The target is a protein from Bacillota that contains the DNA-binding domain of a methylated-DNA-[protein]-cysteine S-methyltransferase. The site is a mostly helical surface near which the target chain begins, and the design facing it is a 94-residue minibinder.

Target sequence: MNAFTKNAVEIIQSIPEGKVMTYGQIAALAGSPRGARQVVRILHSMSRKYKLCWHRVVSAQGKISIKDEEGYRLQIMLLQDEGVVVTNDGYVDLQQYGA

Starting binder: MSEKEKEDMKEIMMNLAKYFIKELIDAEDKEEAKEEIEDFIEDARDLGADVEALEEARDVIAEKIEDEEVPEEKKEFLKLFKEMLEDYIKEVAN

Predicted starting complex, target first:
Amino acid sequence: MNAFTKNAVEIIQSIPEGKVMTYGQIAALAGSPRGARQVVRILHSMSRKYKLCWHRVVSAQGKISIKDEEGYRLQIMLLQDEGVVVTNDGYVDLQQYGA
Amino acid sequence: MSEKEKEDMKEIMMNLAKYFIKELIDAEDKEEAKEEIEDFIEDARDLGADVEALEEARDVIAEKIEDEEVPEEKKEFLKLFKEMLEDYIKEVAN
């Protein structure tokens, strides 16, 4: 596992309950500001194995961007269980909930 | 690599292949498909994927090529994926 991937995994594992991070934020902290697409791929390939807090990751605008309807609703439910407000349009306030 | 690390890499590569299969089915043309395949290979190289894990990914792709629900025009992209991955496996095995 290369350094970027190891760093991204550790960052995602450590997102506090009730907080979110963006794909781009994780990529920048992991060492490659242009690596947001790779963070998406890490989440798809490694979340189950490394028990990643995938539900705490949102887009740059705070939007829940999962296309799969079941996954979309699950992410909202998990965030709401942690006290994070999600708007009807699927947005999280990054000023209030951003880690 | 330990046996656990080999099993982990197999799972990672299988899931990564499934992700890129979806991207290829959504690709508009062969040029876009090729760029996605190159991204998969770069990810596999960066992860240090071993031959057995790459072969698991290849098998996932091969099974999807036989899926009757995949449009024939998109199967061409999956066949390209399998061919480029097989070339990469040869590179790693040497």
């Amino acid at each position: 596992m290369n350094a970027f991937t190891k760093n991204a995994v550790e960052i995602i594992q450590s997102i506090p309950e009730g907080k979110v991070m963006t794909y781009g934020q994780i990529a920048a902290l992991a060492g490659s500001p242009r690596g947001a697409r790779q963070v998406v791929r890490i989440l798809h390939s490694m979340s189950r194995k490394y028990k990643l807090c995938w539900h705490r990751v949102v887009s740059a605008q705070g939007k829940i961007s999962i296309k799969d309807e079941e996954g979309y609703r699950l992410q909202i439910m998990l965030l709401q269980d942690e006290g994070v407000v999600v708007t009807n349009d699927g947005y999280v306030d990054l000023q209030q909930y951003g880690a | 690599m330990s046996e656990k690390e080999k099993e982990d890499m197999k799972e990672i590569m299988m899931n990564l292949a499934k992700y890129f299969i979806k991207e290829l089915i959504d690709a508009e043309d062969k040029e876009e498909a090729k760029e996605e395949i190159e991204d998969f290979i770069e990810d596999a190289r960066d992860l240090g994927a071993d031959v057995e894990a790459l072969e698991e990914a290849r098998d996932v792709i091969a099974e999807k090529i036989e899926d009757e629900e995949v449009p024939e025009e998109k199967k061409e992209f999956l066949k390209l994926f399998k061919e480029m991955l097989e070339d990469y496996i040869k590179e790693v095995a040497n």

On the target, the basic residues R37, R41, R48 and K49 are interspersed with V40, I42, H44, S45, M46 and Y50. The binder meets this surface with its first two helices. All structures and effects on binding described here are computed predictions, not measurements. Each step makes one replacement in the incumbent, the best design so far.

The binder's F20, in helix 1, rests against the target's R41. What happens when F20Y adds a hydroxyl to its ring?

Result: Predicted affinity falls, and F20 stays. The variant has no reliable pose, so its contacts are unknown. One possibility is that the hydroxyl gives up water without finding a hydrogen-bond partner.

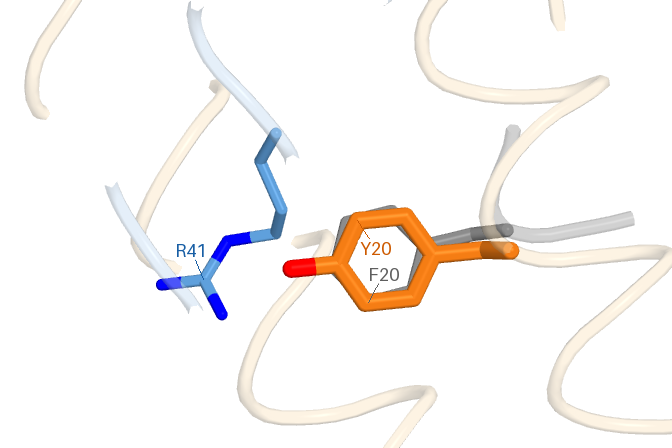
F20Y beside the target's R41, with the old side chain in gray, the new one in orange and target residues in blue. In every panel, a dashed line is a polar contact in that particular model; only those that persist from model to model count as bonds in the text.

In helix 2, the binder's D46 only grazes the target's M1, N2 and Q38. How does the design respond to D46Y?

Result: The replacement is predicted to destabilize the complex and is dropped. The binder's placement is uncertain, but a large ring may be hard to accommodate near the start of the target chain.

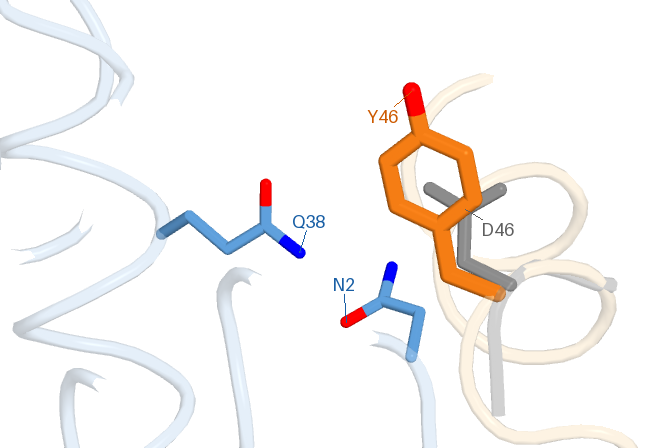
D46Y laid onto the earlier design's pose, with the target's N2 and Q38.

The binder's N15, in helix 1, touches the target's S45 and hydrogen-bonds to its backbone. What does the similarly sized but nonpolar side chain of N15L do here?

Result: Predicted affinity falls, so asparagine remains. No trustworthy pose emerges. Leucine's side chain cannot form a hydrogen bond, which plausibly accounts for the loss.

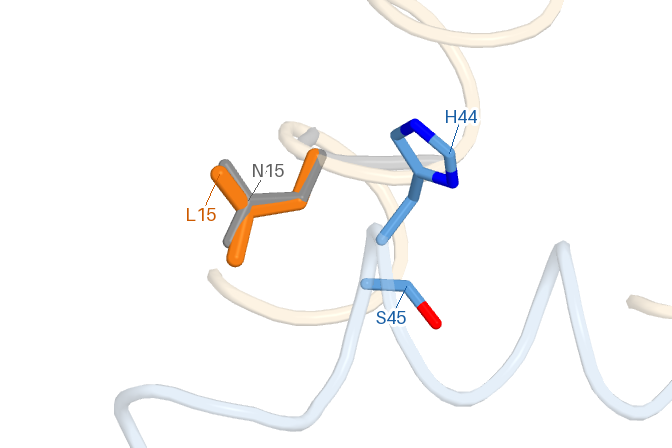
N15L laid onto the earlier design's pose, with the target's H44 and S45.

The binder's E11, in helix 1, makes only glancing contact with the target's R48 and K49. What follows from reversing its charge with E11R?

Result: This step is predicted to destabilize the complex, and the incumbent stands. The new contacts cannot be read with confidence, though repulsion from the two basic target residues is a likely cause.

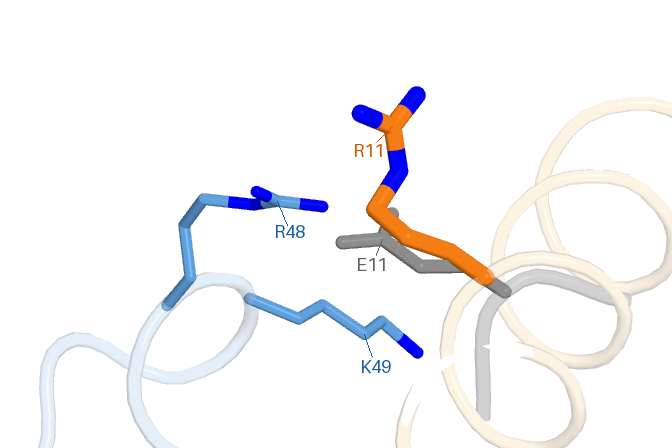
E11R with the target's R48 and K49.

The binder's L16, in helix 1, lies against the target's R41 and S45. How does the polar amide of L16Q fare?

Result: Predicted affinity falls and leucine is retained. The variant's pose is unsettled. Arginine has a hydrocarbon stem below its charged tip, and leucine probably covers that surface better than glutamine.

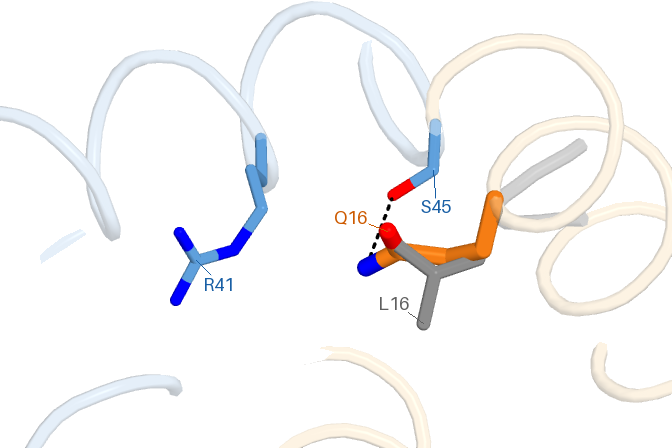
L16Q with the target's R41 and S45.

One turn earlier, the binder's I12 packs against the target's M46. What comes of placing an aromatic ring there with I12Y?

Result: Tyrosine is predicted to destabilize the complex and is set aside. Without a dependable structure the cause is a guess, but the ring may need more room than the position offers.

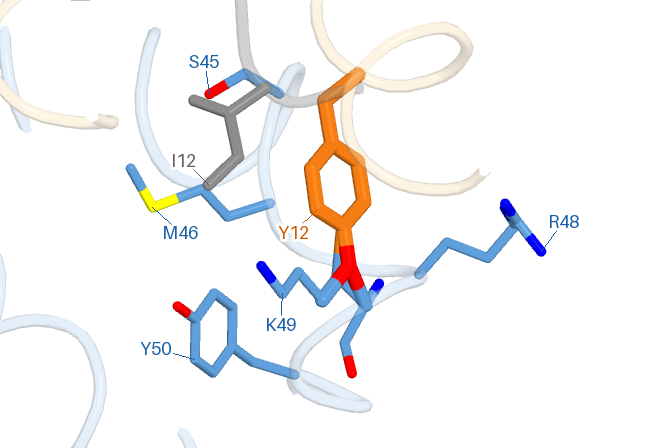
I12Y with the target's S45, M46, R48, K49 and Y50.

Back at the binder's E11, which skims the target's R48 and K49, what does the slim, flexible lysine of E11K bring?

Result: Predicted affinity falls, again without a well-defined pose, and E11 stays. Two differently shaped positive side chains now give the same outcome, which points to charge as the problem.

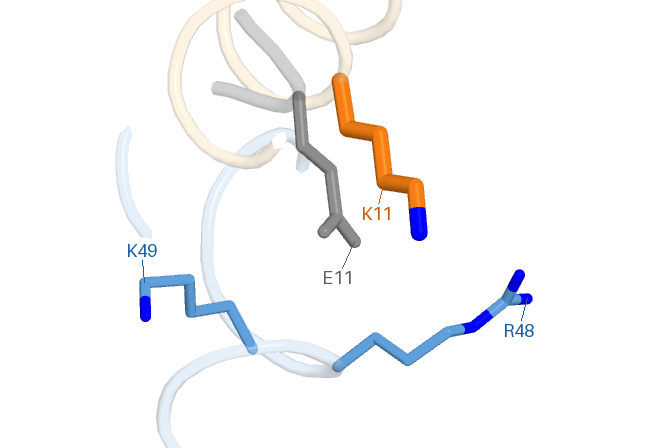
E11K with the target's R48 and K49.

The binder's D46 lightly brushes the target's M1, N2 and Q38. What if D46V makes it compact and nonpolar?

Result: Predicted affinity is about unchanged, and the incumbent keeps its place. Valine's contacts are uncertain. The comparison with tyrosine suggests that, in this design, size matters more here than charge.

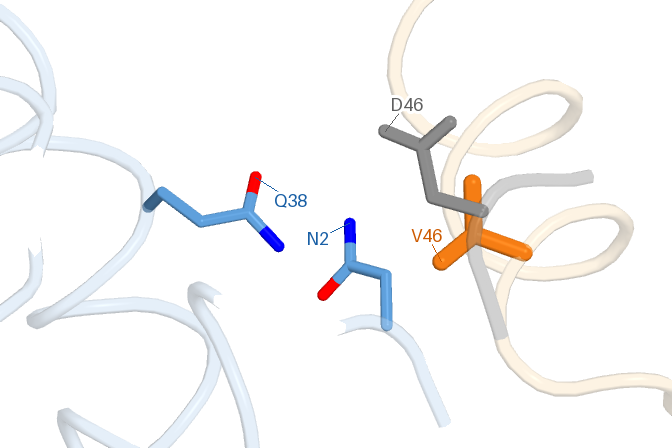
D46V with the target's N2 and Q38.

The binder's D50 sits in a loop and has no lasting contact with the target. What is the effect of D50P?

Result: The replacement is predicted to stabilize the complex, and this variant becomes the incumbent. Proline makes no steady contact either, so contacts do not explain the gain. It may stiffen the loop and help position the neighbouring helix.

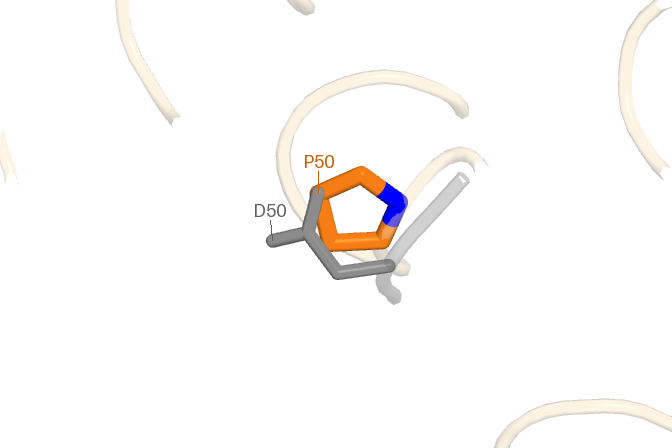
D50P, with no target residue close enough to be drawn.

In helix 1, the binder's D8 lies against the target's K49 and forms a salt bridge with it. How does D8Y compare?

Result: Predicted affinity falls sharply, and D8 is kept. The variant cannot be placed reliably. A neutral tyrosine cannot form the salt bridge, and its bulk may add to the cost.

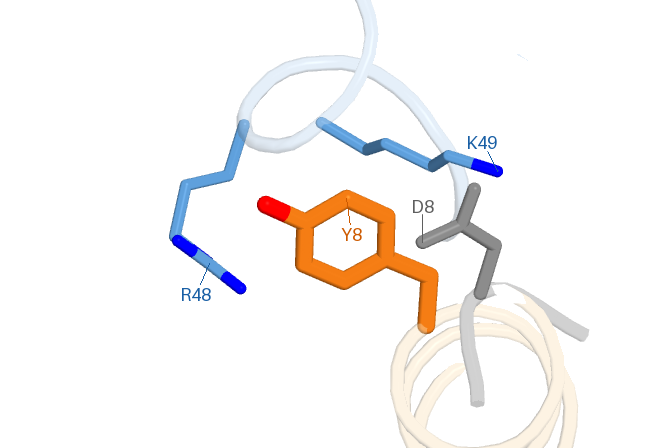
D8Y with the target's R48 and K49.

The binder's L47, in helix 2, contacts the target's M46. What happens when L47F puts a larger hydrophobic side chain there?

Result: Predicted affinity rises sharply, and L47F joins D50P in the incumbent. The ring keeps the contact with the target's M46 and reaches its T5 and I42, probably filling space that leucine leaves open.

Elsewhere, the binder's I12 gains packing against the target's S45 and Y50, and the binder's E11 against the target's K49. The binder's K4 no longer sits near that like-charged lysine, while a salt bridge from the binder's E23 to the target's K67 is lost. Part of the benefit may therefore come from a wider resettling of the interface.

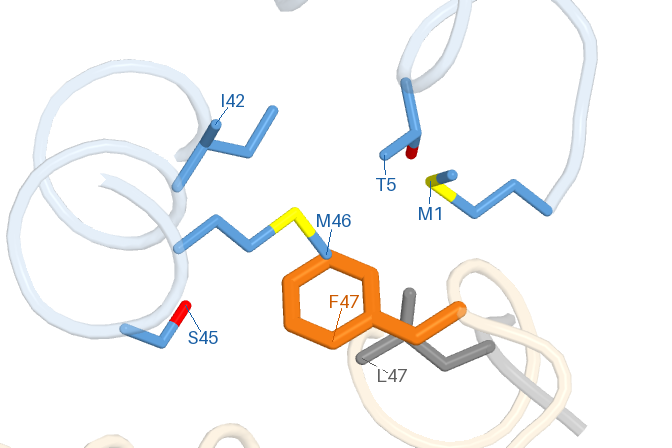
L47F with the target's M1, T5, I42, S45 and M46.

In this incumbent, the binder's D46 nestles against the target's N2, with both backbone-to-backbone and side-chain hydrogen bonding. What does lengthening it by one carbon, D46E, do?

Result: Predicted affinity falls, so D46 remains. Glutamate preserves the packing and the backbone bond, but trades the other hydrogen bond to N2 for one to the target's Q38. The shorter acid seems to fit better, in line with a preference for compact residues here.

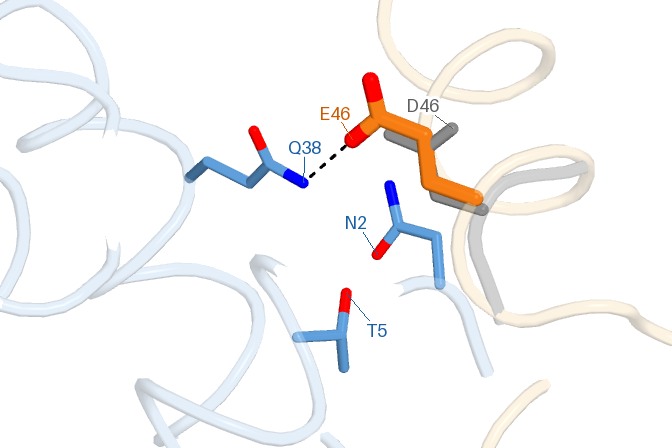
D46E with the target's N2, T5 and Q38.

The binder's L16 still covers the target's R41 and S45. How does the complex respond to L16K?

Result: Lysine is predicted to destabilize it severely and is discarded. No credible pose is available, but the replacement likely both removes hydrophobic packing and brings a positive charge close to the target's R41.

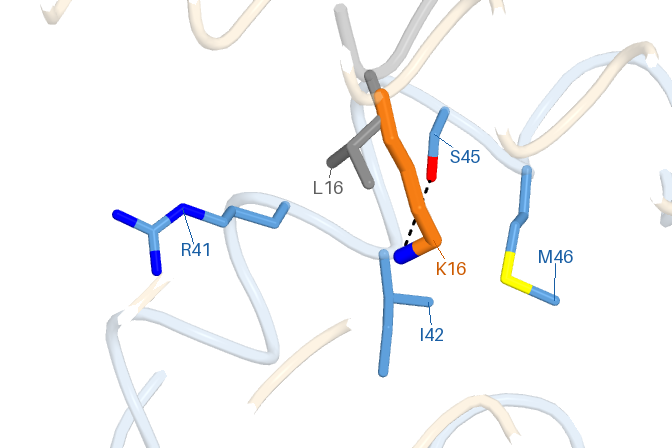
L16K with the target's R41, I42, S45 and M46.

The binder's D8 pairs with the target's K49 through packing and a salt bridge. What about D8E, which keeps the charge and extends the reach?

Result: Predicted affinity falls steeply, and aspartate stays. E8 makes the same kinds of contact, but the binder's E11 loses both its packing and its salt bridge with the target's K49. The longer acid may hold the lysine where its neighbour cannot share it, so a replacement has to be judged beyond its own contacts.

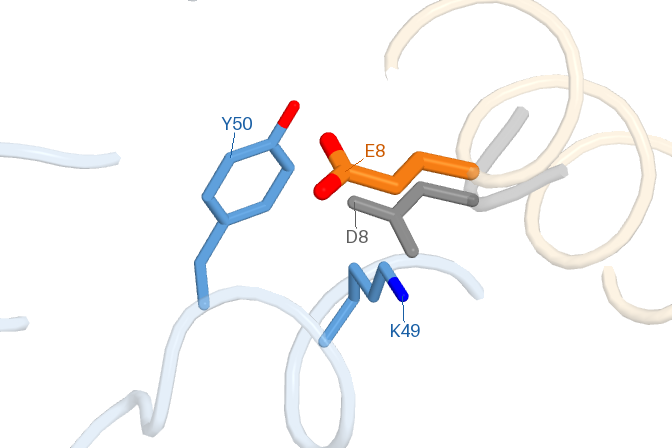
D8E with the target's K49 and Y50.

The binder's E11 now forms salt bridges with the target's R48 and K49 and leans on the latter. What happens with the large, neutral ring of E11W?

Result: Predicted affinity holds roughly steady, and the incumbent is retained. Tryptophan packs against both basic residues, which may offset the missing salt bridges. Packing is lost between the binder's N15 and the target's S45, and between the binder's Y19 and the target's V40. Avoiding positive charge here appears to matter more than having an acid.

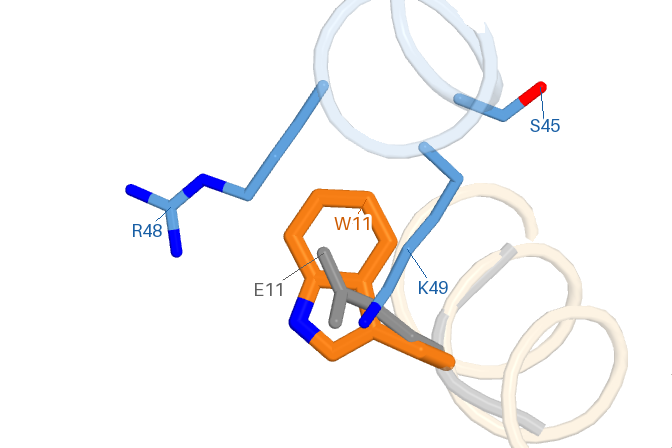
E11W with the target's S45, R48 and K49.

With the binder's L16 seated on the target's R41 and S45, how does the aromatic replacement L16F fare?

Result: It is predicted to destabilize the complex greatly and is not kept. The pose is unresolved, but since phenylalanine is also hydrophobic, this position probably depends on leucine's size and shape as well as its nonpolar character.

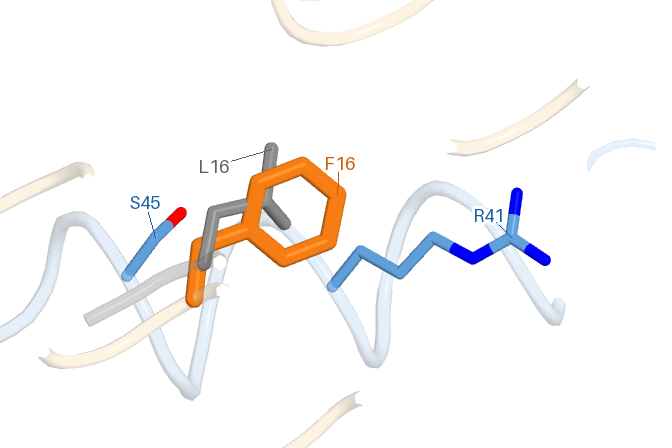
L16F with the target's R41 and S45.

The ring of the binder's F20 lies on the target's R41. What follows when F20L swaps it for a branched aliphatic side chain?

Result: Predicted affinity falls a long way, and F20 stays. L20 has no persistent target contact, suggesting that it is too short. The binder's D39 gains packing against the target's R41, but the binder's E11 loses its packing and salt bridge with the target's K49, and the binder's I12 parts from the target's S45.

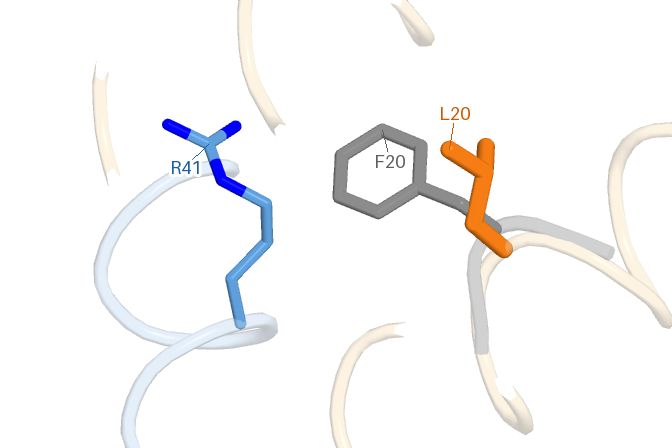
F20L with the target's R41.

The binder's I12 now sits among the target's S45, M46, K49 and Y50. What does the broader surface of I12W do there?

Result: Tryptophan is predicted to destabilize the complex strongly, leaving the incumbent in place. Its contacts cannot be established, but as with tyrosine, crowding is the likely explanation.

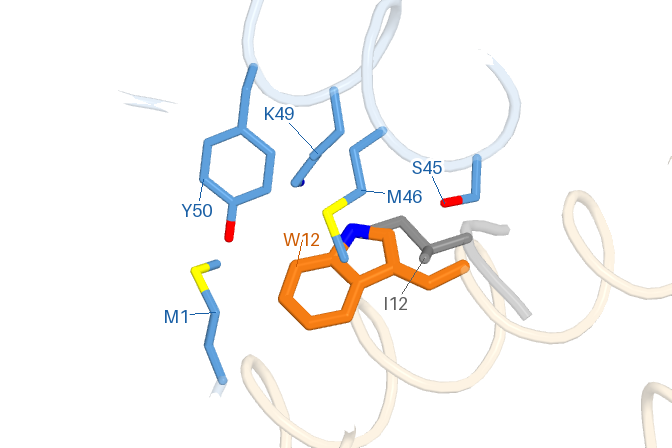
I12W with the target's M1, S45, M46, K49 and Y50.

The best design overall carries D50P and L47F. Its predicted affinity is far above that of the start, and its interface is modelled with confidence.

Final binder: MSEKEKEDMKEIMMNLAKYFIKELIDAEDKEEAKEEIEDFIEDARDFGAPVEALEEARDVIAEKIEDEEVPEEKKEFLKLFKEMLEDYIKEVAN

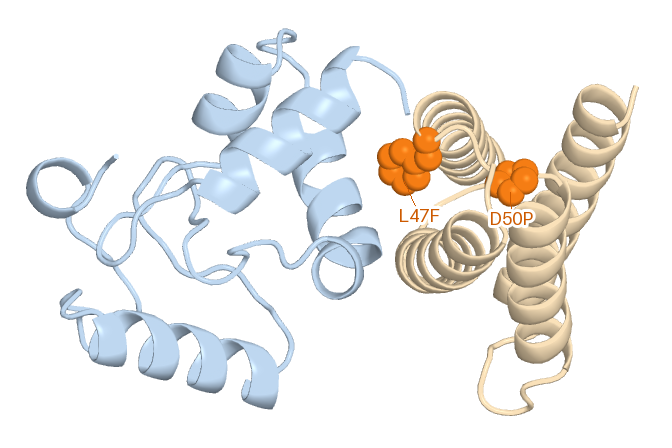
The whole final complex, with the target in pale blue, the binder in pale orange and the side chains changed by D50P and L47F as orange spheres.

The predictions favor a closely fitted hydrophobic centre bordered by acids. In that centre, the binder does best with phenylalanine at 47 against the target's T5, I42 and M46, isoleucine at 12 beside the target's M46 and Y50, and leucine at 16 and phenylalanine at 20 over the target's R41. Asparagine is preferred to leucine at binder position 15, and proline helps at loop position 50 without steady target contact.

Around the edge, the predictions favor short aspartates at binder positions 8 and 46, facing the target's K49 and N2 respectively. Binder position 11 accepts glutamate or tryptophan. The binder's Y19 packs against the target's V40, R41 and H44, and the binder's E36 and D43 form salt bridges with the target's R37 and R41, although no step tests these positions.

On the binder, the predictions argue against positive charge at 11, aromatic rings at 8, 12 and 16, glutamine or lysine at 16, and tyrosine at 46. They also disfavor seemingly mild changes: a longer acid at 8 or 46, and tyrosine or leucine at 20.